# Nanobody recognition of a Bacteroidales RelE toxin

The target is a RelE toxin from Bacteroidales, or possibly one domain of it.

Target sequence: MGRFKEDTACCPTLGMSLLLSAKSNTVKIRGAEILNDCCERHADVRTALIKWIQFVSRASWKNHSELKRDFPSADYVGGDRYVFNIRGNRYRLICVAVFFAGRLDIRFIGTHAEYDKINAQTI

The site is a largely helical surface where hydrophobic side chains lie beside polar and charged ones. The binder is a 123-residue nanobody, numbered sequentially along its chain rather than by an antibody scheme.

Starting binder: QVQLVESGGGLVQAGGSLRLSCAASGRTDSTFAMGWFRQAPGKERESVAAITTFNDETHYADSVKGRFTISRDNSKNTVYLQMNSLKPEDTAVYYCAAALRLGYGSASDYAYWGQGTQVTVSS

Predicted complex (target, then binder):
Amino acid sequence: MGRFKEDTACCPTLGMSLLLSAKSNTVKIRGAEILNDCCERHADVRTALIKWIQFVSRASWKNHSELKRDFPSADYVGGDRYVFNIRGNRYRLICVAVFFAGRLDIRFIGTHAEYDKINAQTI
Amino acid sequence: QVQLVESGGGLVQAGGSLRLSCAASGRTDSTFAMGWFRQAPGKERESVAAITTFNDETHYADSVKGRFTISRDNSKNTVYLQMNSLKPEDTAVYYCAAALRLGYGSASDYAYWGQGTQVTVSS
């Protein structure tokens, strides 16, 4: 499978996640449907998510230290899981970082109250 | 809300070229992608091309690959569709659209639509 615009993956939602990082050596994001569901519940998150996606899709993290350098406020909660703040303190975004593959797998996004109802280490 | 205005449609002979433009205004900072769709008489509306707002990643329908090029001028909130080697089967109303969802290959991902511009390709 080649990298460039004409060889995009076949599944629109999953392909969109892989397309976010189609350039070599940059972070790929998976789980776009989770982001879409949050945007439908909370329209005010879209602009902040677009900025976060733009930054992440251009990043090239090899390890924990490089991620923390770009996102000092991200909480590490074990198991390669990171909690990002989106739109200040309004939203929490949980990802599994797969550094060797250059990938973030989205597990959860929601308000602070929604976050308090889930287990960040297992969701 | 986002307003979209298409221009550049018209009558062209087979083998010719047209360039469509779509000027976007309003809250454009909350859209994930811009796209072109088309609808021929008696047919369903179909995706033609799309471009993401966060990293300019592109997608094309198989029927237009190699002939059409989508591009974006982010400083002007304008999206273009360069259509080369036009065929009579490209005759349709072309619509510009803006996505509120990640997953730009389906019309259901797009919330804002232009009025459409007619492209007619004569043999």

All structures and changes in binding described here are computed predictions, not laboratory measurements.

At the outset, the binder's CDR1 loop lies against target Cys39, Arg46, Thr47 and Ile50, and CDR2 against target Met16, Leu19, Leu20, Ile53 and Gln54. CDR3 reaches target Asn36, Glu40 and Arg46, while its Leu102 nestles among target Met16, Ala32, Leu35 and Ile53. Each variant is made from, and compared with, the best design so far, called the template.

## R101K

In this binder, R101K is predicted to reduce binding sharply. Arg101 in CDR3 rests against target Asn36 and forms a salt bridge with target Glu40; with lysine, the complex cannot be modelled reliably. Lysine keeps the charge, so arginine's longer reach or flat, hydrogen-bonding guanidinium group probably matters.

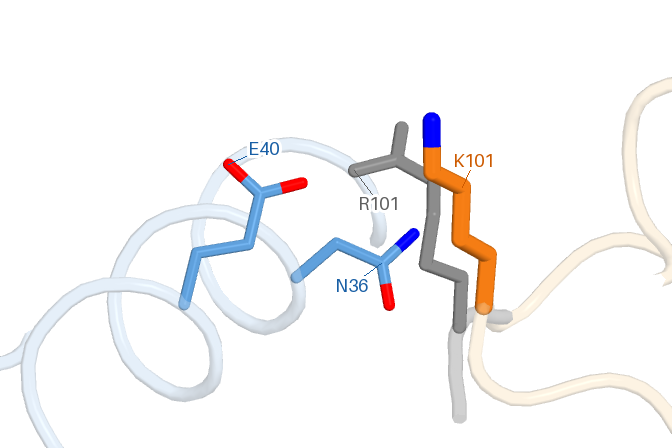
R101K beside target Asn36 and Glu40, with the old side chain gray, the new one orange and target residues blue. The close-ups each come from a single predicted structure, whose polar contacts are dashed; only those that persist from model to model count as bonds in the text.

## T58Y and L100E

The T58Y/L100E variant is expected to bind far less strongly than the template, and has no dependable binding geometry. Thr58 in CDR2 makes no lasting target contact, whereas Leu100 in CDR3 lies against target Arg46 and hydrogen-bonds to it through the backbone. Position 100 is the likelier culprit, though the pair cannot establish this.

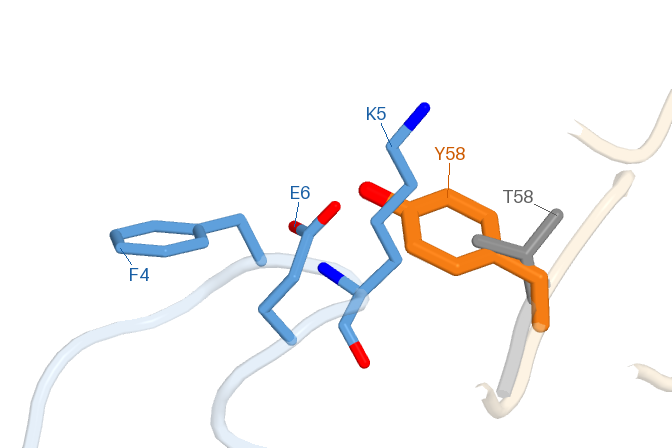
T58Y, overlaid on the template's pose, with target Phe4, Lys5 and Glu6.

## L100E

It would seem that L100E alone leaves predicted affinity much lower, again without a reliable placement. Glutamate might look a natural partner for target Arg46, but arginine also offers a hydrocarbon stem and a flat face, which leucine probably covers better. The starting design remains the template.

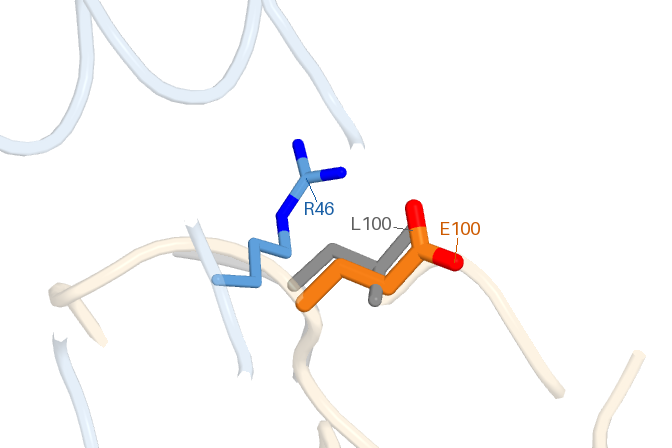
L100E, overlaid on the template's pose, with target Arg46.

## S30T, F54Y and G105Y

Together, S30T, F54Y and G105Y boost predicted binding. In CDR1, Ser30 only grazes the target, while Thr30, with its extra methyl, settles against target Arg46. In CDR2, Tyr54 keeps phenylalanine's contacts with target Ile53 and Gln54 but leaves Met16 and Leu20. Tyr105 in CDR3 brushes target Gly15, where glycine had no steady partner.

The binder also shifts, and its Asp29 gains a hydrogen bond to target Thr47. No single mutation can be credited, and all three enter the template.

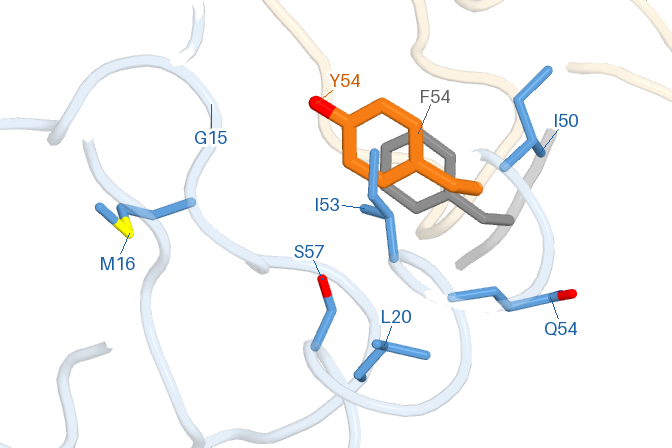
F54Y among target Met16, Leu20, Ile53 and Gln54.

## F32Y and T58V

The F32Y/T58V variant is modelled as binding much more weakly than the template. Phe32 in CDR1 sits against target Cys39, Arg46 and Ile50; tyrosine gives up Cys39 and meets Ile53 instead. The binder moves, and its Asp29 loses a backbone hydrogen bond to target Thr47. Position 58 stays clear of the target, so the added hydroxyl at 32 is the more plausible cause.

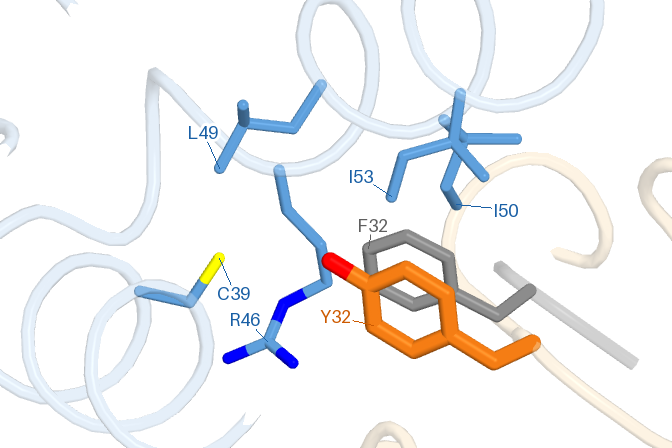
F32Y with target Cys39, Arg46, Ile50 and Ile53.

## T30S and L100K

T30S with L100K appears to leave predicted affinity far lower, with no trustworthy arrangement of the complex. Both replaced residues lie against target Arg46. Serine offers it less surface and lysine brings a like charge close, so either could contribute.

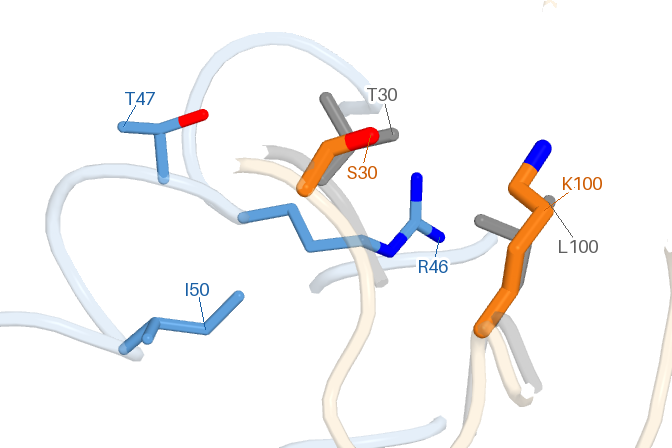
T30S and L100K with target Arg46, Thr47 and Ile50.

## Y54L and E57Y

In this binder, Y54L and E57Y greatly reduce predicted binding, and its position becomes uncertain. In the template's CDR2, Tyr54 lies on target Ile53 and Gln54, while Glu57 just skims target Ser17. Leucine may be a poor substitute for a broad ring, although the new bulk at 57 could also interfere.

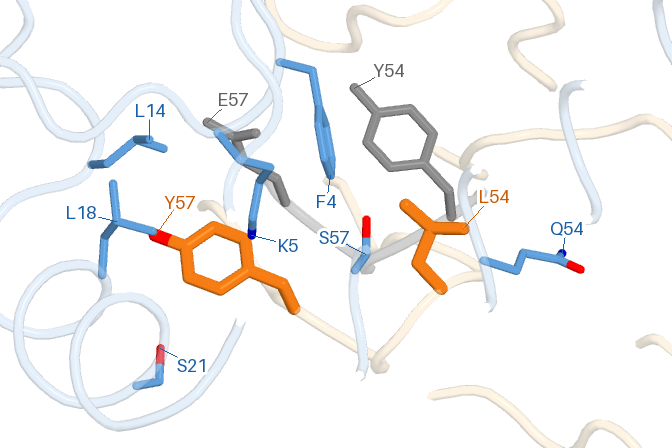
Y54L and E57Y with target residues including Phe4, Leu18, Gln54 and Ser57.

## D29G and D56E

The D29G/D56E variant is expected to bind far less strongly than the template. Asp29 in CDR1 holds target Thr47 through packing and through backbone and side-chain hydrogen bonds; glycine merely brushes target Thr47 and Ile50. The binder shifts, and its Phe32 comes off target Arg46. Neither residue at CDR2 position 56 engages the target, which suggests that Asp29 steadies CDR1.

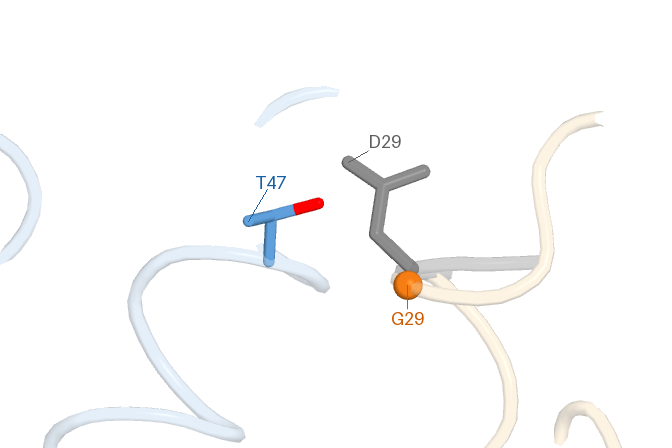
D29G beside target Thr47.

## Y54R, L100M and Y105P

It would seem that Y54R, L100M and Y105P leave computed affinity much lower, and no well-defined complex emerges. Arginine puts a charge where the ring met target Ile53, methionine replaces the branched side chain on target Arg46, and proline constrains CDR3 near target Gly15. Their effects cannot be separated.

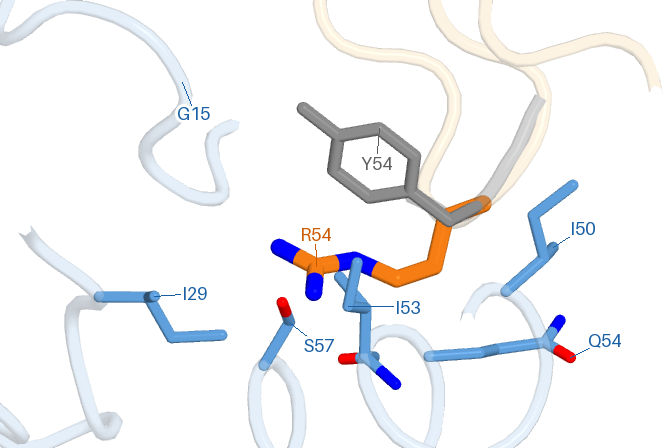
Y54R, overlaid on the template's pose, with target Ile50, Ile53, Gln54 and Ser57.

## Y54Q and N55L

Y54Q and N55L are predicted to weaken binding severely, leaving the geometry unresolved. Glutamine removes the aromatic surface against target Ile53 and Gln54, while leucine replaces the polar CDR2 residue Asn55, which lightly touches target Ser57. Losing the ring is a plausible explanation, but an unproven one.

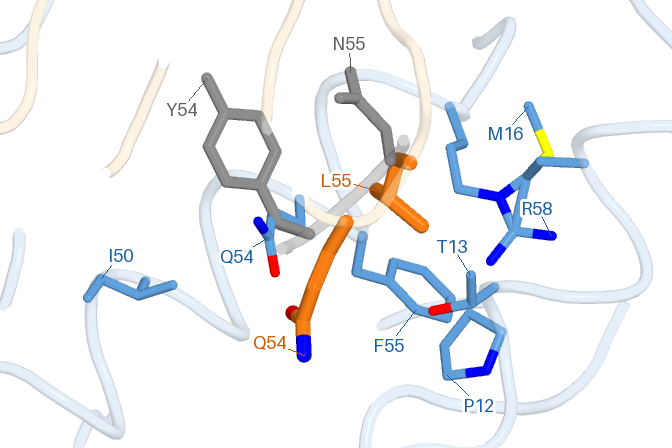
N55L and Y54Q with target residues including Met16, Ile50, Gln54 and Arg58.

## R101L

The R101L variant binds far less strongly than the template in the model, and finds no convincing placement. Leucine can neither pair with target Glu40 nor offer polar groups near target Asn36. Taken with the lysine result, this suggests that both arginine's shape and its polarity matter.

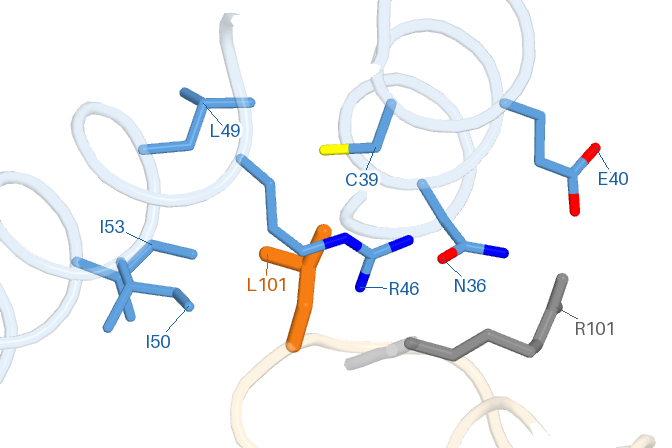
R101L with target residues including Asn36, Glu40 and Arg46.

## L100E on the S30T/F54Y/G105Y template

Here too, L100E seems to leave predicted affinity much lower. This time glutamate keeps the packing and backbone hydrogen bond with target Arg46, while the binder shifts and its Phe32 reaches target Ile53. These contacts do not explain the loss. No salt bridge to Arg46 appears, so the charge may be partly buried without compensation.

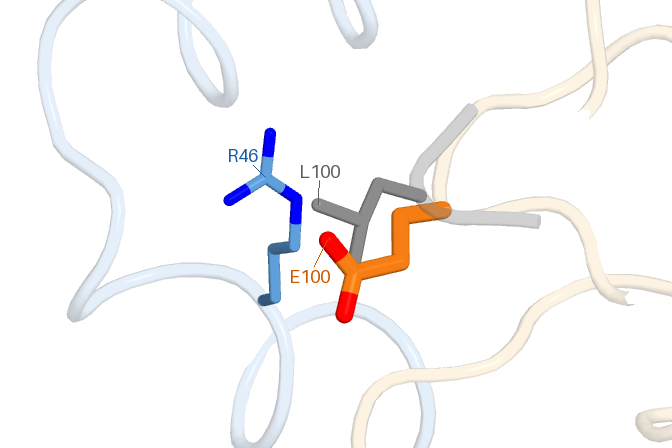
L100E beside target Arg46.

## N55D and H59Y

In this binder, N55D and H59Y, both in CDR2, boost predicted binding. Where Asn55 only skims target Ser57, Asp55 forms a salt bridge with target Arg3, near the N-terminus, and the binder repositions. Neither histidine nor tyrosine at 59 holds a target contact. The new charge pair is the likelier source of the gain, although it is not tested alone. Both mutations join the template.

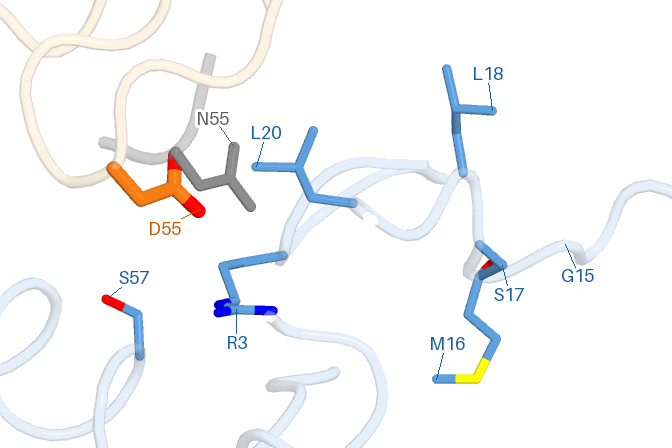
N55D with target residues including Arg3, Met16 and Ser57.

## T30D, F32W and Y54F

The T30D/F32W/Y54F variant is expected to bind far more weakly than the template, and cannot be placed reliably. Aspartate replaces the threonine against target Arg46, and tryptophan may crowd the space by target Cys39 and Ile50. Phenylalanine removes the hydroxyl from a ring that now contacts target Arg3 and Phe4 as well as Ile53 and Gln54. Any of these could be responsible.

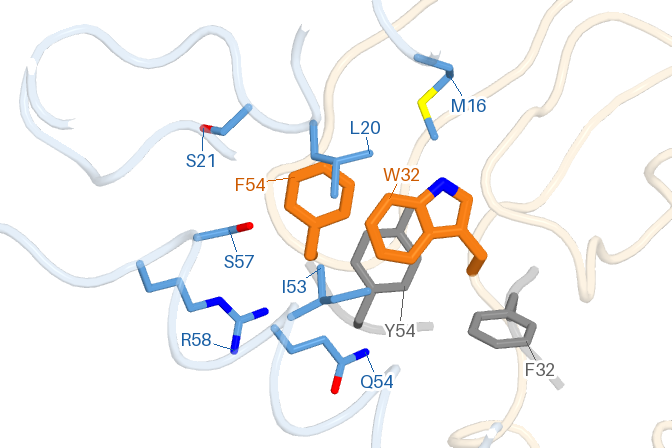
Y54F and F32W with target residues including Met16, Leu20, Ile53 and Gln54.

## F32L, D55T and R101K

F32L, D55T and R101K together appear to leave predicted affinity far lower, with the complex poorly defined. They remove the ring against target Cys39, Arg46 and Ile50, the charge facing target Arg3, and the guanidinium facing target Glu40. R101K is already damaging alone in the starting design, so little can be inferred about the other two.

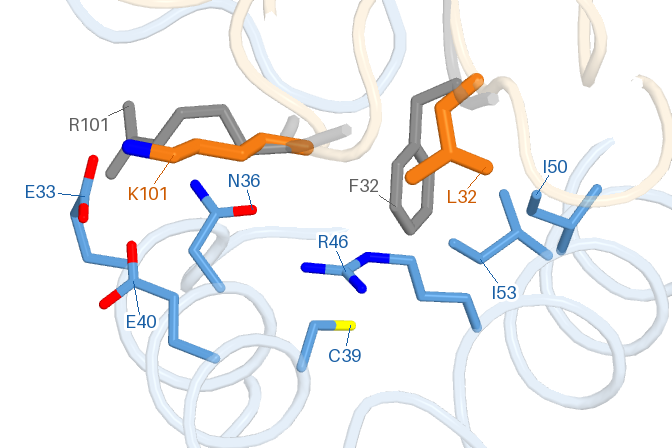
F32L and R101K, overlaid on the template's pose, with target Asn36, Cys39, Glu40, Arg46 and Ile50.

## A99S

A99S is predicted to strengthen binding, and is carried into the template. Neither alanine nor serine at this CDR3 position makes steady contact with the target, but binder Tyr104 now lies against target Met1. The effect is presumably indirect, perhaps a small adjustment of the loop by the new hydroxyl.

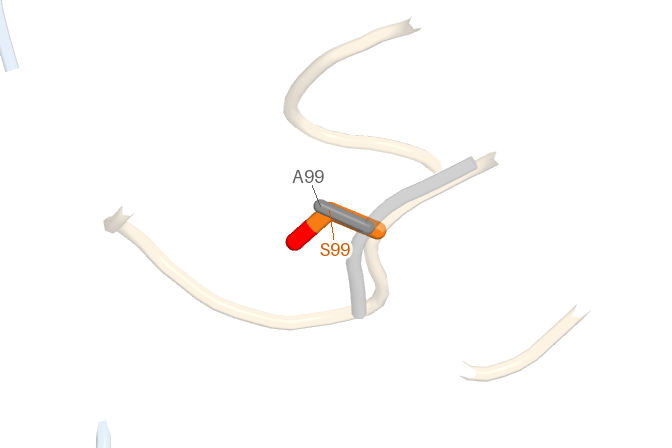
A99S, with no target residue close enough to be drawn.

## F32Y

The F32Y variant is modelled as binding far less strongly than the template, with no dependable orientation. This isolates a mutation earlier paired with T58V. Only a hydroxyl is added, suggesting that the niche formed by target Cys39, Arg46 and Ile50 lacks either room or a suitable partner for it.

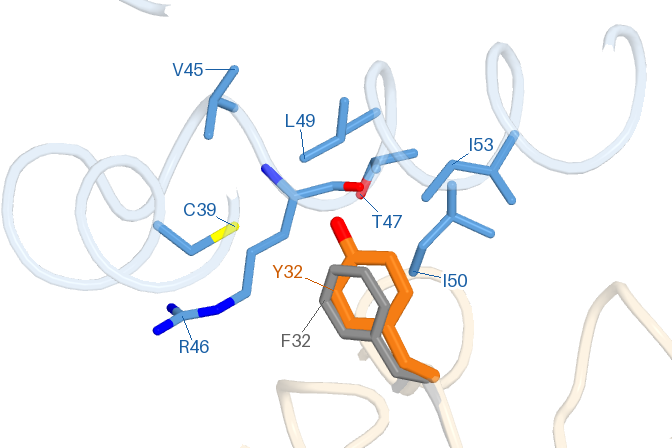
F32Y, overlaid on the template's pose, with target Cys39, Arg46 and Ile50.

## T30S and D55N

It would seem that the reversions T30S and D55N leave predicted affinity much lower. Ser30 hydrogen-bonds to target Thr47 instead of resting on Arg46. Asn55 lies on target Ser57, losing aspartate's salt bridge to target Arg3 and backbone hydrogen bond to target Lys23.

As the binder shifts, its Asp29 loses a hydrogen bond to target Thr47, its Tyr54 leaves target Phe4, and its Glu57 leaves target Gly2. Both loops are disturbed, so neither reversion can take the blame alone.

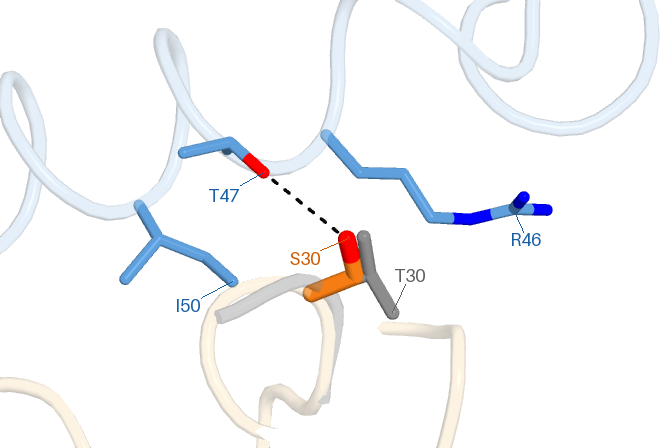
T30S with target Arg46, Thr47 and Ile50.

## What the target asks of a binder

The best design overall is the A99S variant, which carries S30T, F54Y, N55D, H59Y, A99S and G105Y. Its interface is modelled with confidence, and it is predicted to bind far better than the starting design.

Final binder: QVQLVESGGGLVQAGGSLRLSCAASGRTDTTFAMGWFRQAPGKERESVAAITTYDDETYYADSVKGRFTISRDNSKNTVYLQMNSLKPEDTAVYYCAASLRLGYYSASDYAYWGQGTQVTVSS

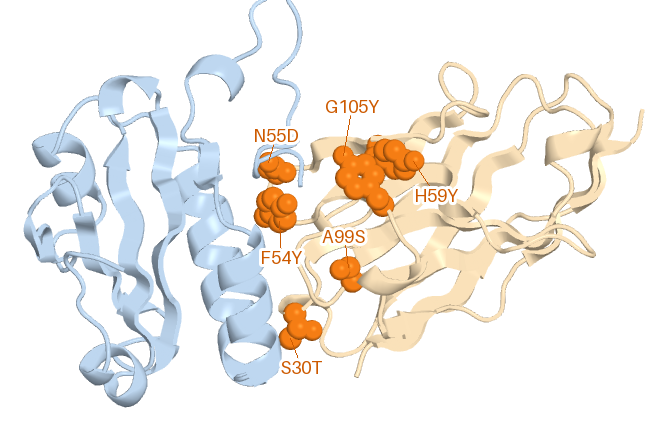
The final complex, with the target pale blue, the binder pale orange and side chains that differ from the start as orange spheres.

On the target's helices, the predictions favor close, mostly nonpolar packing around Arg46 and Ile50, supplied by binder Phe32, Leu100 and Thr30. Binder Asp29 and Arg27 hydrogen-bond to neighboring target Thr47. Binder Leu102, never varied, fills the hydrophobic patch of target Phe4, Ala32, Leu35 and Ile53. Arginine is preferred at binder position 101, beside target Asn36, although its salt bridge to Glu40 is not evident in the final model.

Toward the target's N-terminus, the predictions favor an aromatic residue at binder position 54, against target Phe4, Ile53 and Gln54, and an acidic one at 55, facing target Arg3. Both preferences rest on combined mutations. Binder Tyr104 and Tyr105 cover target Met1, with Ser99 apparently helping from outside the interface.

The changes most clearly disfavored in the predictions are tyrosine at 32, glutamate at 100, and lysine or leucine at 101; removing the side chain at 29 also looks costly. An opposite charge need not suit a target arginine, and even a conservative substitution can upset a closely fitted contact.